Annotated walk-through of a minibinder for the glycerol operon regulatory protein from Nesterenkonia

Target, the glycerol operon regulatory protein from Nesterenkonia (possibly one domain of it): MQSVDRALEILEVIHAHGGQLSLSELATQTGLPAPTAHRLLRTMIAKGYIRQLANRSYCLGEKLILLGEAAAARA

Starting binder, an 88-residue minibinder: SPADRKRAIDRFISDGAQTIADLLEEIAAEQGGGPADASEIKHLTPAQRKRVRRRLRKVVERAGLDRYGIRVTDADLDRFIDAYLAAA

A model of the two together, with the target as the first chain:
């Protein structure tokens, strides 16, 4: 349960801060220890919710486009 | 400079967390598992923890933390490892 809250907050924080953040910035903004955030990010990357950029920062992944399109279709 | 010190700390944090992630995949693979099995590891044996600490020491050295008067004790590394494991 706590991990779901944390993962959702990571998505919200990236969105709120210009679409990409470093690990240290994500940890600061979420209040999570950086190693904790990193492990969550790896899972989110594996599921397509987050992508790591060449500069090692993290941005929102393509899975969110697909989910957003599905949600919009039901409106 | 304070900016250089912060960059060194950030480099250690990012590279250290990635090192743990890589080691958990190595450990899982040694046991016949894959990345999904690595993502479920919540505990390390004492030998595995010592192995992780040794690799993290190399990350401390590469980040150059000693140049900025930053000492990283085994207790610090254990807290870092525990924070990673707790996210499982």

Everything here, structures and outcomes alike, was computed; no binding was measured in an assay.

The site on the target combined a small nonpolar patch with a good deal of positive charge. Its helices supplied Leu23, Ser24, Ala34, Pro35, Thr36, His38, Arg39 and Arg42, and its strands supplied Gln52, Arg56 and Tyr58. In the starting model, helix 1 of the binder brought acids to this surface: Asp10 hydrogen-bonded to target Ser24, Asp15 formed a salt bridge with Arg56, and Glu25 formed one with Arg42. Ala17 and Gln18 sat against His38. A loop (Ala38, Ser39, Ile41) made backbone hydrogen bonds to Arg39, while Phe80, Ala83 and Tyr84 of helix 3 covered Pro35 and its neighbors. Each variant below was built on the template, meaning the best design up to that point.

The first variant carried Leu24→Gln. Leu24 lies in helix 1 and made only slight contact with target Arg39. What was modeled here was the exchange of a greasy side chain for a polar one, and it appeared to impair predicted binding severely. The template was kept. The model no longer placed the complex with confidence, so no new contacts could be read. Since Leu24 touched the target so little, its nonpolar side chain may have mattered more to the binder's own packing.

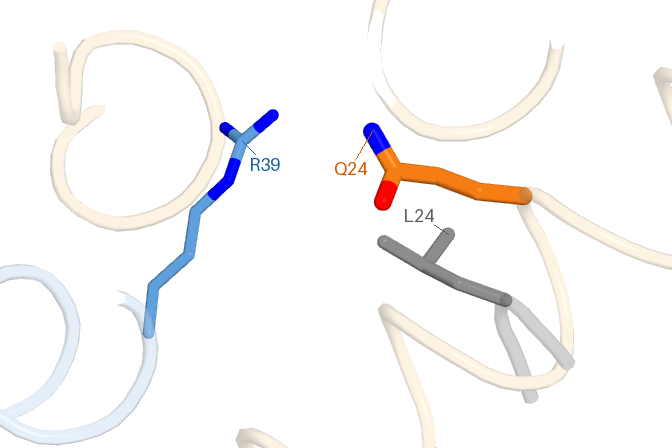
Leu24→Gln, with target Arg39 drawn; the old side chain is gray, the new one orange and the target residue blue. In every panel, a dashed line is a polar contact in that particular model; the text goes by what most predictions agree on, which may be fewer bonds.

Next came a double mutation, Ala17→Lys/Tyr84→Met. Ala17, in helix 1, rested on target His38; Tyr84, in helix 3, packed on Pro35 and Arg39 and made a backbone hydrogen bond to Arg39. Predicted effect on affinity, Ala17→Lys/Tyr84→Met: strongly detrimental. The template stayed as it was. The binding pose became uncertain. Lysine adds positive charge to a site already rich in arginine, and methionine lacks tyrosine's ring, but the pair could not show which change did the harm.

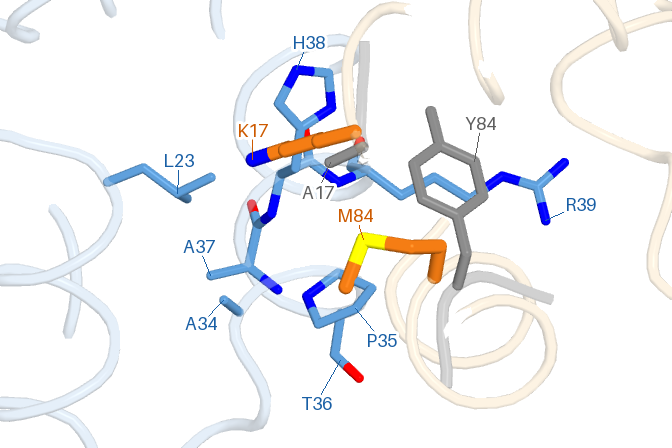
Ala17→Lys/Tyr84→Met laid onto the earlier design's pose, with target Leu23, Ala34, Pro35, Thr36, Ala37, His38 and Arg39 drawn.

Asp10→Ala changed the helix 1 residue that hydrogen-bonded to target Ser24. The variant was set against the template, and its predicted binding to the target was found to be inferior, so the template was retained. Ala10 only grazed Ser24. Alanine's side chain cannot form a hydrogen bond, which probably accounts for at least part of the loss.

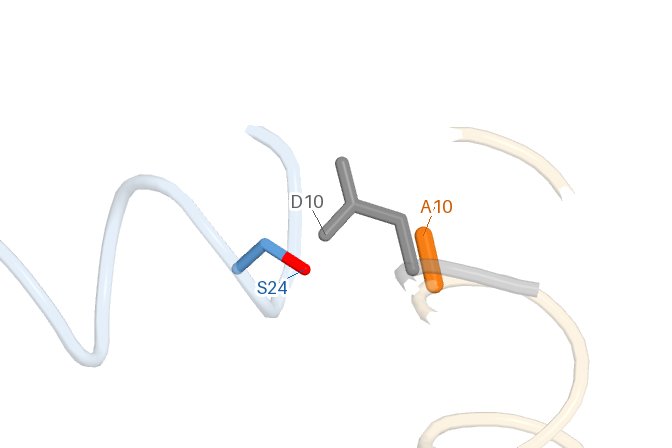
Asp10→Ala, with target Ser24 drawn.

Leu85→Phe altered a helix 3 residue that lightly touched target Arg39. Following this mutation, predicted binding to the target was reduced, and the template did not change. Phe85 did pack on Arg39, and Ala87 now packed on target Leu40. However, the backbone hydrogen bonds from Ala38 and Tyr84 to Arg39 disappeared. The larger ring may have gained its contact at the expense of those bonds.

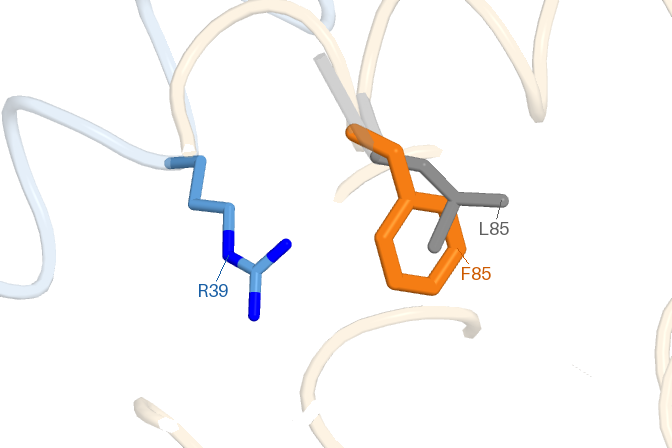
Leu85→Phe, with target Arg39 drawn.

Ala17→Gln returned to the helix 1 position resting on target His38, this time on its own. Mutant Ala17→Gln; the predicted target binding was greatly diminished. The template was kept. The model gave no dependable placement of Gln17, so its contacts were unknown. Glutamine is both larger and more polar than alanine, and either property could have been at fault.

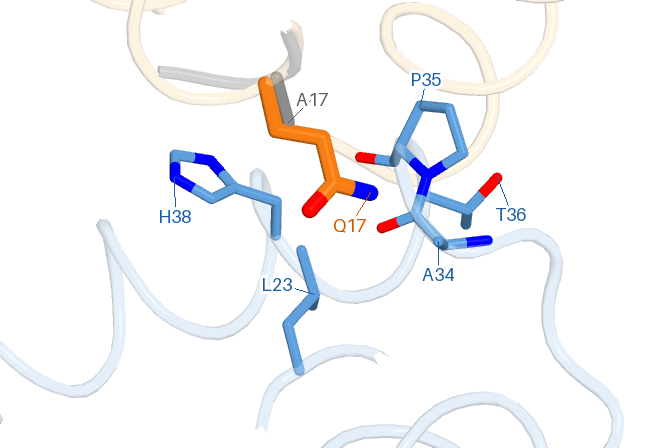
Ala17→Gln laid onto the earlier design's pose, with target Leu23, Ala34, Pro35, Thr36 and His38 drawn.

Phe80→Tyr added a hydroxyl group to a helix 3 side chain that packed on target Pro35. Annotated simply, Phe80→Tyr in the binder was predicted to weaken binding to the target, and the template was unchanged. Tyr80 still packed on Pro35, so the contacts did not explain the loss. The added polarity may have been unwelcome in nonpolar surroundings.

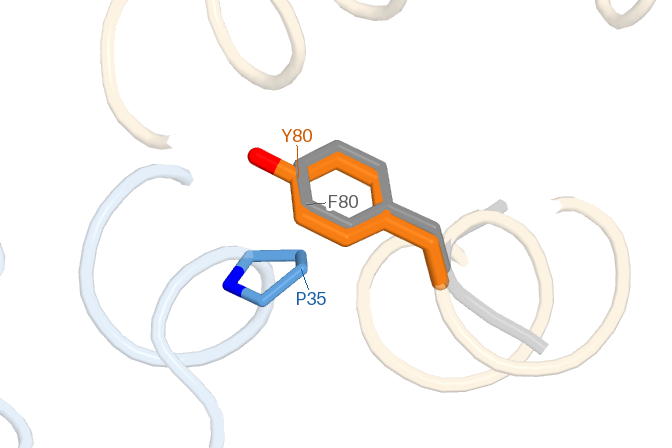
Phe80→Tyr, with target Pro35 drawn.

Ala17→His tested another side chain opposite target His38, where alanine had made a small packing contact. What was modeled in this case appeared to impair binding to the target, though less drastically than glutamine had. The template remained in place. Once again the pose was not trustworthy. Lysine, glutamine and histidine are all larger than alanine and all polar, so these variants could not separate the effect of size from that of polarity.

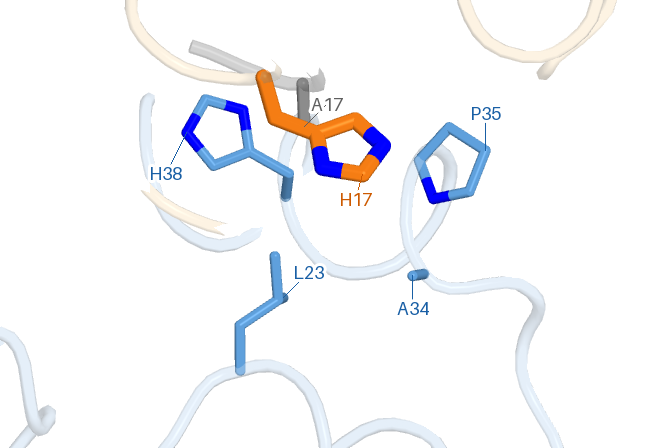
Ala17→His, with target Leu23, Ala34, Pro35 and His38 drawn.

Gln18→Trp changed the next residue along helix 1, which also packed on target His38. Predicted effect on affinity, Gln18→Trp: strongly detrimental. The template was carried on unaltered. No reliable position emerged for Trp18. Its bulk may simply have been too great for this spot.

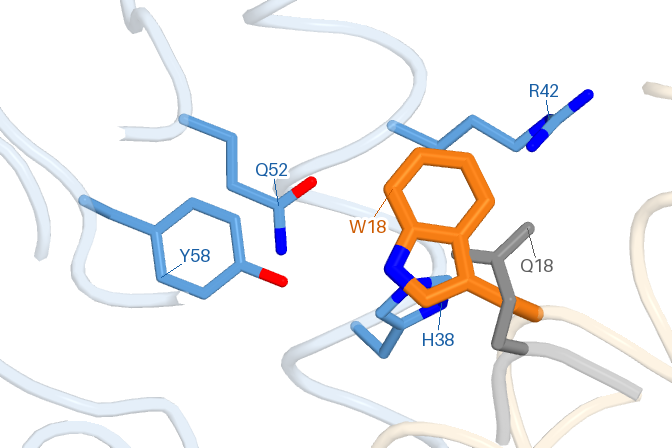
Gln18→Trp, with target His38, Arg42, Gln52 and Tyr58 drawn.

Leu85→Gln revisited the helix 3 leucine beside target Arg39. Set against the template, the variant was found to be inferior in predicted binding, and the template stood. The complex was not modeled confidently. Leu85 had little contact to lose, so the interface offers no clear explanation; a nonpolar side chain may be needed within the binder itself.

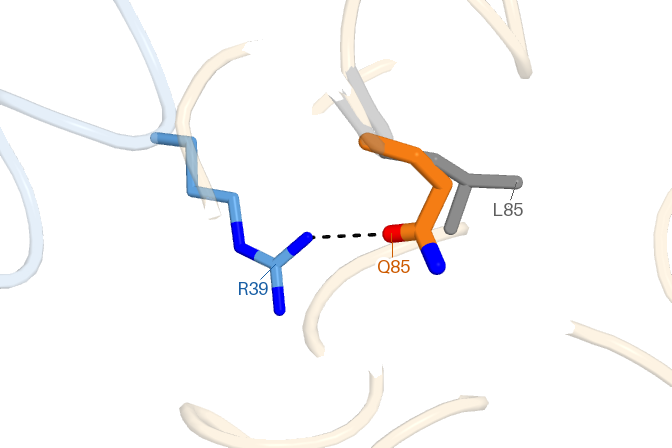
Leu85→Gln, with target Arg39 drawn.

Ala38→Tyr placed a large side chain on the loop, where Ala38 made a backbone hydrogen bond to target Arg39. Following this mutation, predicted binding was essentially unaltered, and the template was not replaced. Tyr38 kept that backbone bond and added a hydrogen bond to Arg42, while Ser39 lost its own backbone bond to Arg39. The gain and the loss may have roughly cancelled.

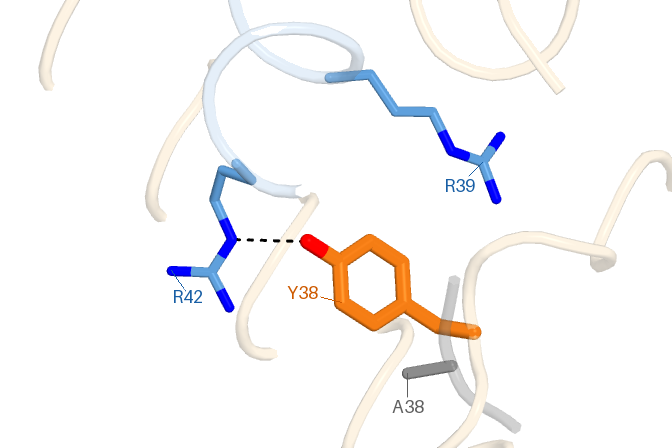
Ala38→Tyr, with target Arg39 and Arg42 drawn.

Asp10→Ser offered a smaller polar group in place of the aspartate that hydrogen-bonded to target Ser24. Mutant Asp10→Ser; the predicted target binding was diminished. The template kept its aspartate. Ser10 made only marginal contact with Ser24. Serine can hydrogen-bond, but it is shorter than aspartate and uncharged, which may be why it did not substitute well.

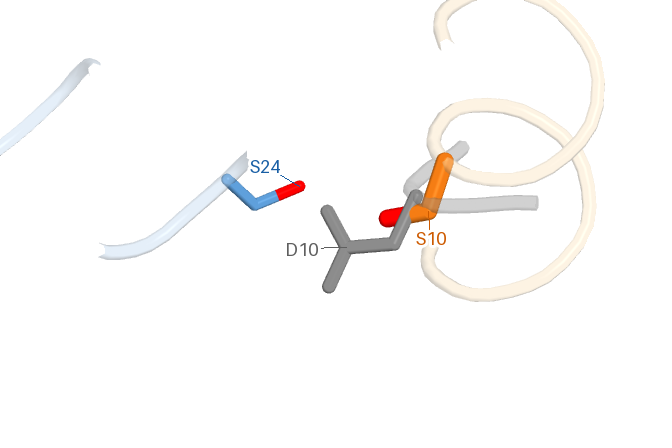
Asp10→Ser, with target Ser24 drawn.

Ala17→Phe put an aromatic, nonpolar side chain where alanine had packed on target His38. Annotated in the same way, Ala17→Phe in the binder was predicted to strengthen binding to the target by a large margin, and this variant became the new template. Phe17 packed on Leu23, Ala34, Pro35 and His38. Elsewhere, Asp22 gained a salt bridge with Arg42, Tyr84 a hydrogen bond to His38, and Ala87 a contact with Pro35. Gln18 stopped packing on His38, and the backbone bonds from Ala38 and Ile41 to Arg39 were lost. A large nonpolar ring probably suits this patch, whereas the larger polar side chains did not.

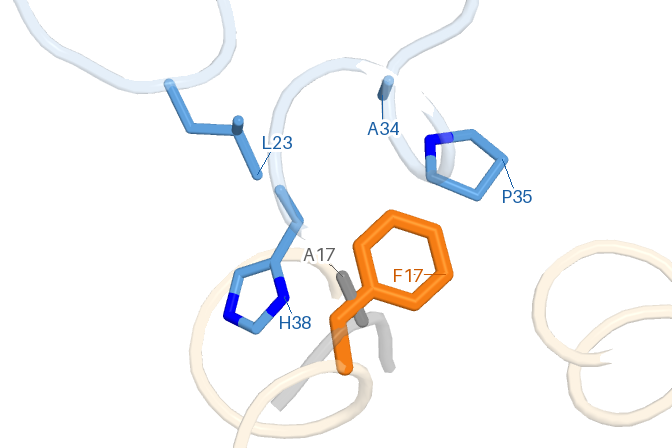
Ala17→Phe, with target Leu23, Ala34, Pro35 and His38 drawn.

Glu40→Pro was made on the Phe17 template, at a loop position with no steady contact to the target. What was modeled here appeared to leave predicted binding about the same, and the template was not updated. Pro40 made no steady contact either, which fits the lack of effect.

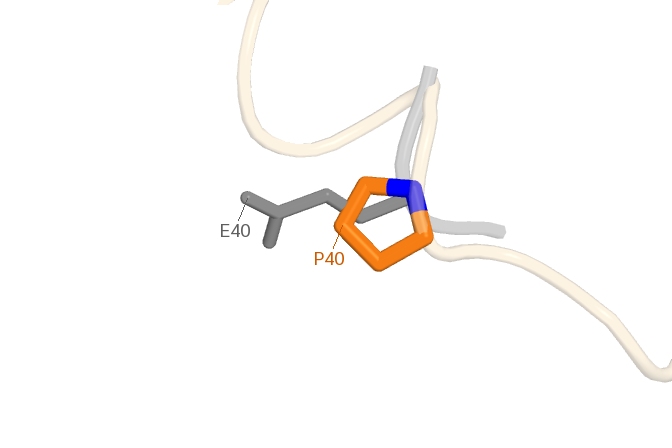
Glu40→Pro, with no target residue close enough to be drawn.

Gln18→Asp changed a residue that, in the current template, hydrogen-bonded to target His38. Predicted effect on affinity, Gln18→Asp: beneficial. The variant became the template. Asp18 bonded to His38 through both its side chain and its backbone. A compact acid probably suits a surface rich in basic residues better than neutral glutamine or bulky tryptophan.

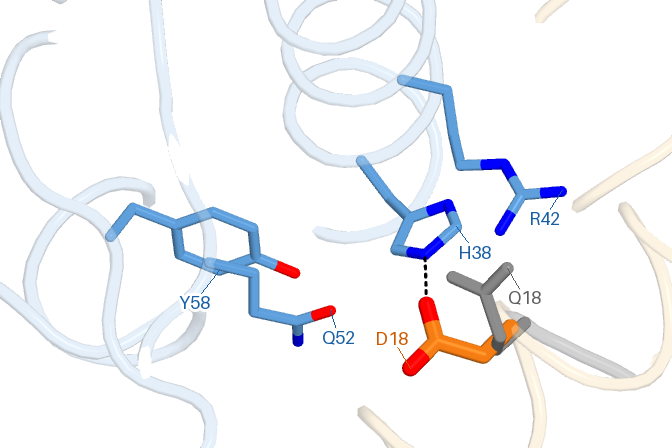
Gln18→Asp, with target His38, Arg42, Gln52 and Tyr58 drawn.

Tyr84→Glu replaced the helix 3 tyrosine, which by now packed on target Pro35, His38 and Arg39, hydrogen-bonded to His38, and made a backbone bond to Arg39. Set against the template, the variant was found to be far inferior in predicted binding, so Tyr84 was retained. Glu84 kept the hydrogen bond to His38 and the packing on Arg39, but lost the other contacts. Losing the aromatic ring was the likely cost.

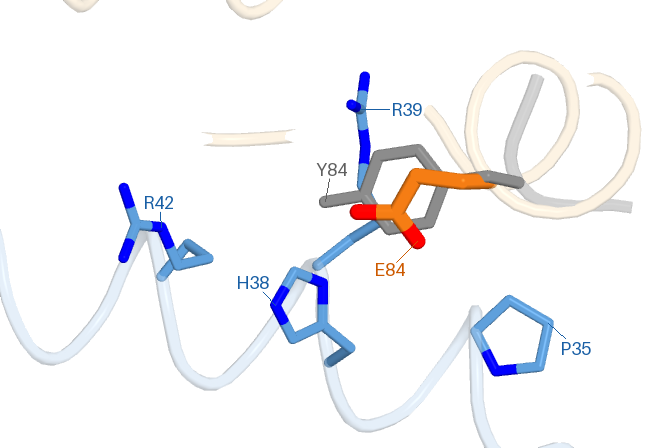
Tyr84→Glu, with target Pro35, His38, Arg39 and Arg42 drawn.

Ser14→Thr/Gly34→Pro joined a helix 1 mutation to a loop mutation. Ser14 lightly touched target Leu23, His38, Gln52, Arg56 and Tyr58, and Gly34 had no steady contact. Following the pair of mutations, predicted binding to the target was enhanced, and the variant became the template. Thr14 made the same light contacts and Pro34 made none, while Asp18 gained a hydrogen bond to Gln52. Proline is more rigid than glycine and may have steadied the loop, but neither mutation can be credited on its own.

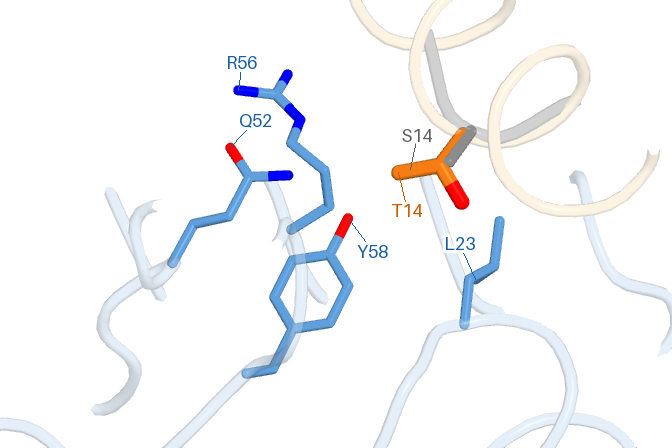
Ser14→Thr, with target Leu23, Gln52, Arg56 and Tyr58 drawn.

That last template was the best design overall, predicted to bind far better than the starting one. It carried Ser14→Thr, Ala17→Phe, Gln18→Asp and Gly34→Pro, and its interface was modeled with confidence.

Final binder: SPADRKRAIDRFITDGFDTIADLLEEIAAEQGGPPADASEIKHLTPAQRKRVRRRLRKVVERAGLDRYGIRVTDADLDRFIDAYLAAA

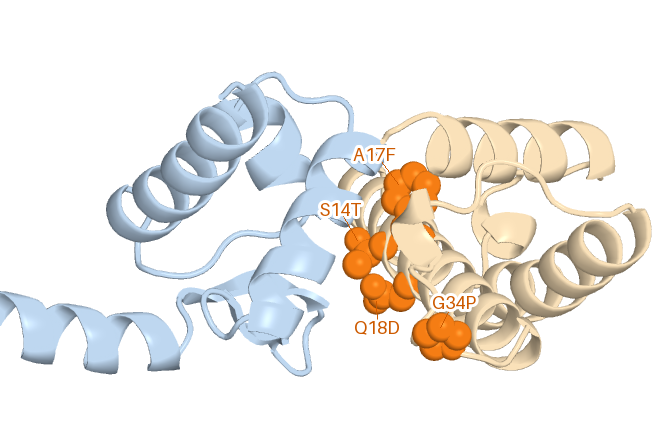
The whole final complex, with the target in pale blue, the binder in pale orange, and the side chains that differ from the start as orange spheres.

For this target, the predictions favored a binder whose helix 1 carried most of the interface. Position 17 wanted a large, nonpolar aromatic: phenylalanine covered Leu23, Ala34, Pro35 and His38, whereas lysine (tested only alongside another mutation), glutamine and histidine all did worse than alanine. Position 18 favored a compact acid facing His38 and Gln52, and tryptophan there was best avoided. Position 10 favored aspartate, for its hydrogen bond to Ser24, over alanine or serine. Asp15, Asp22 and Glu25 paired with Arg56 and Arg42 in the final model; they were never mutated, so their importance is inferred from charge alone. On helix 3, position 84 favored tyrosine, position 80 phenylalanine over tyrosine, and position 85 leucine over phenylalanine or glutamine. Leu24, though nearly out of contact, was also better left nonpolar. The loop was more forgiving: mutations at 38 and 40 changed little. Threonine at 14 and proline at 34 helped as a pair, with their separate shares unknown. In short, the predictions favored a greasy aromatic for the nonpolar patch and acids for the arginines, and advised against polar replacements at the nonpolar positions tested.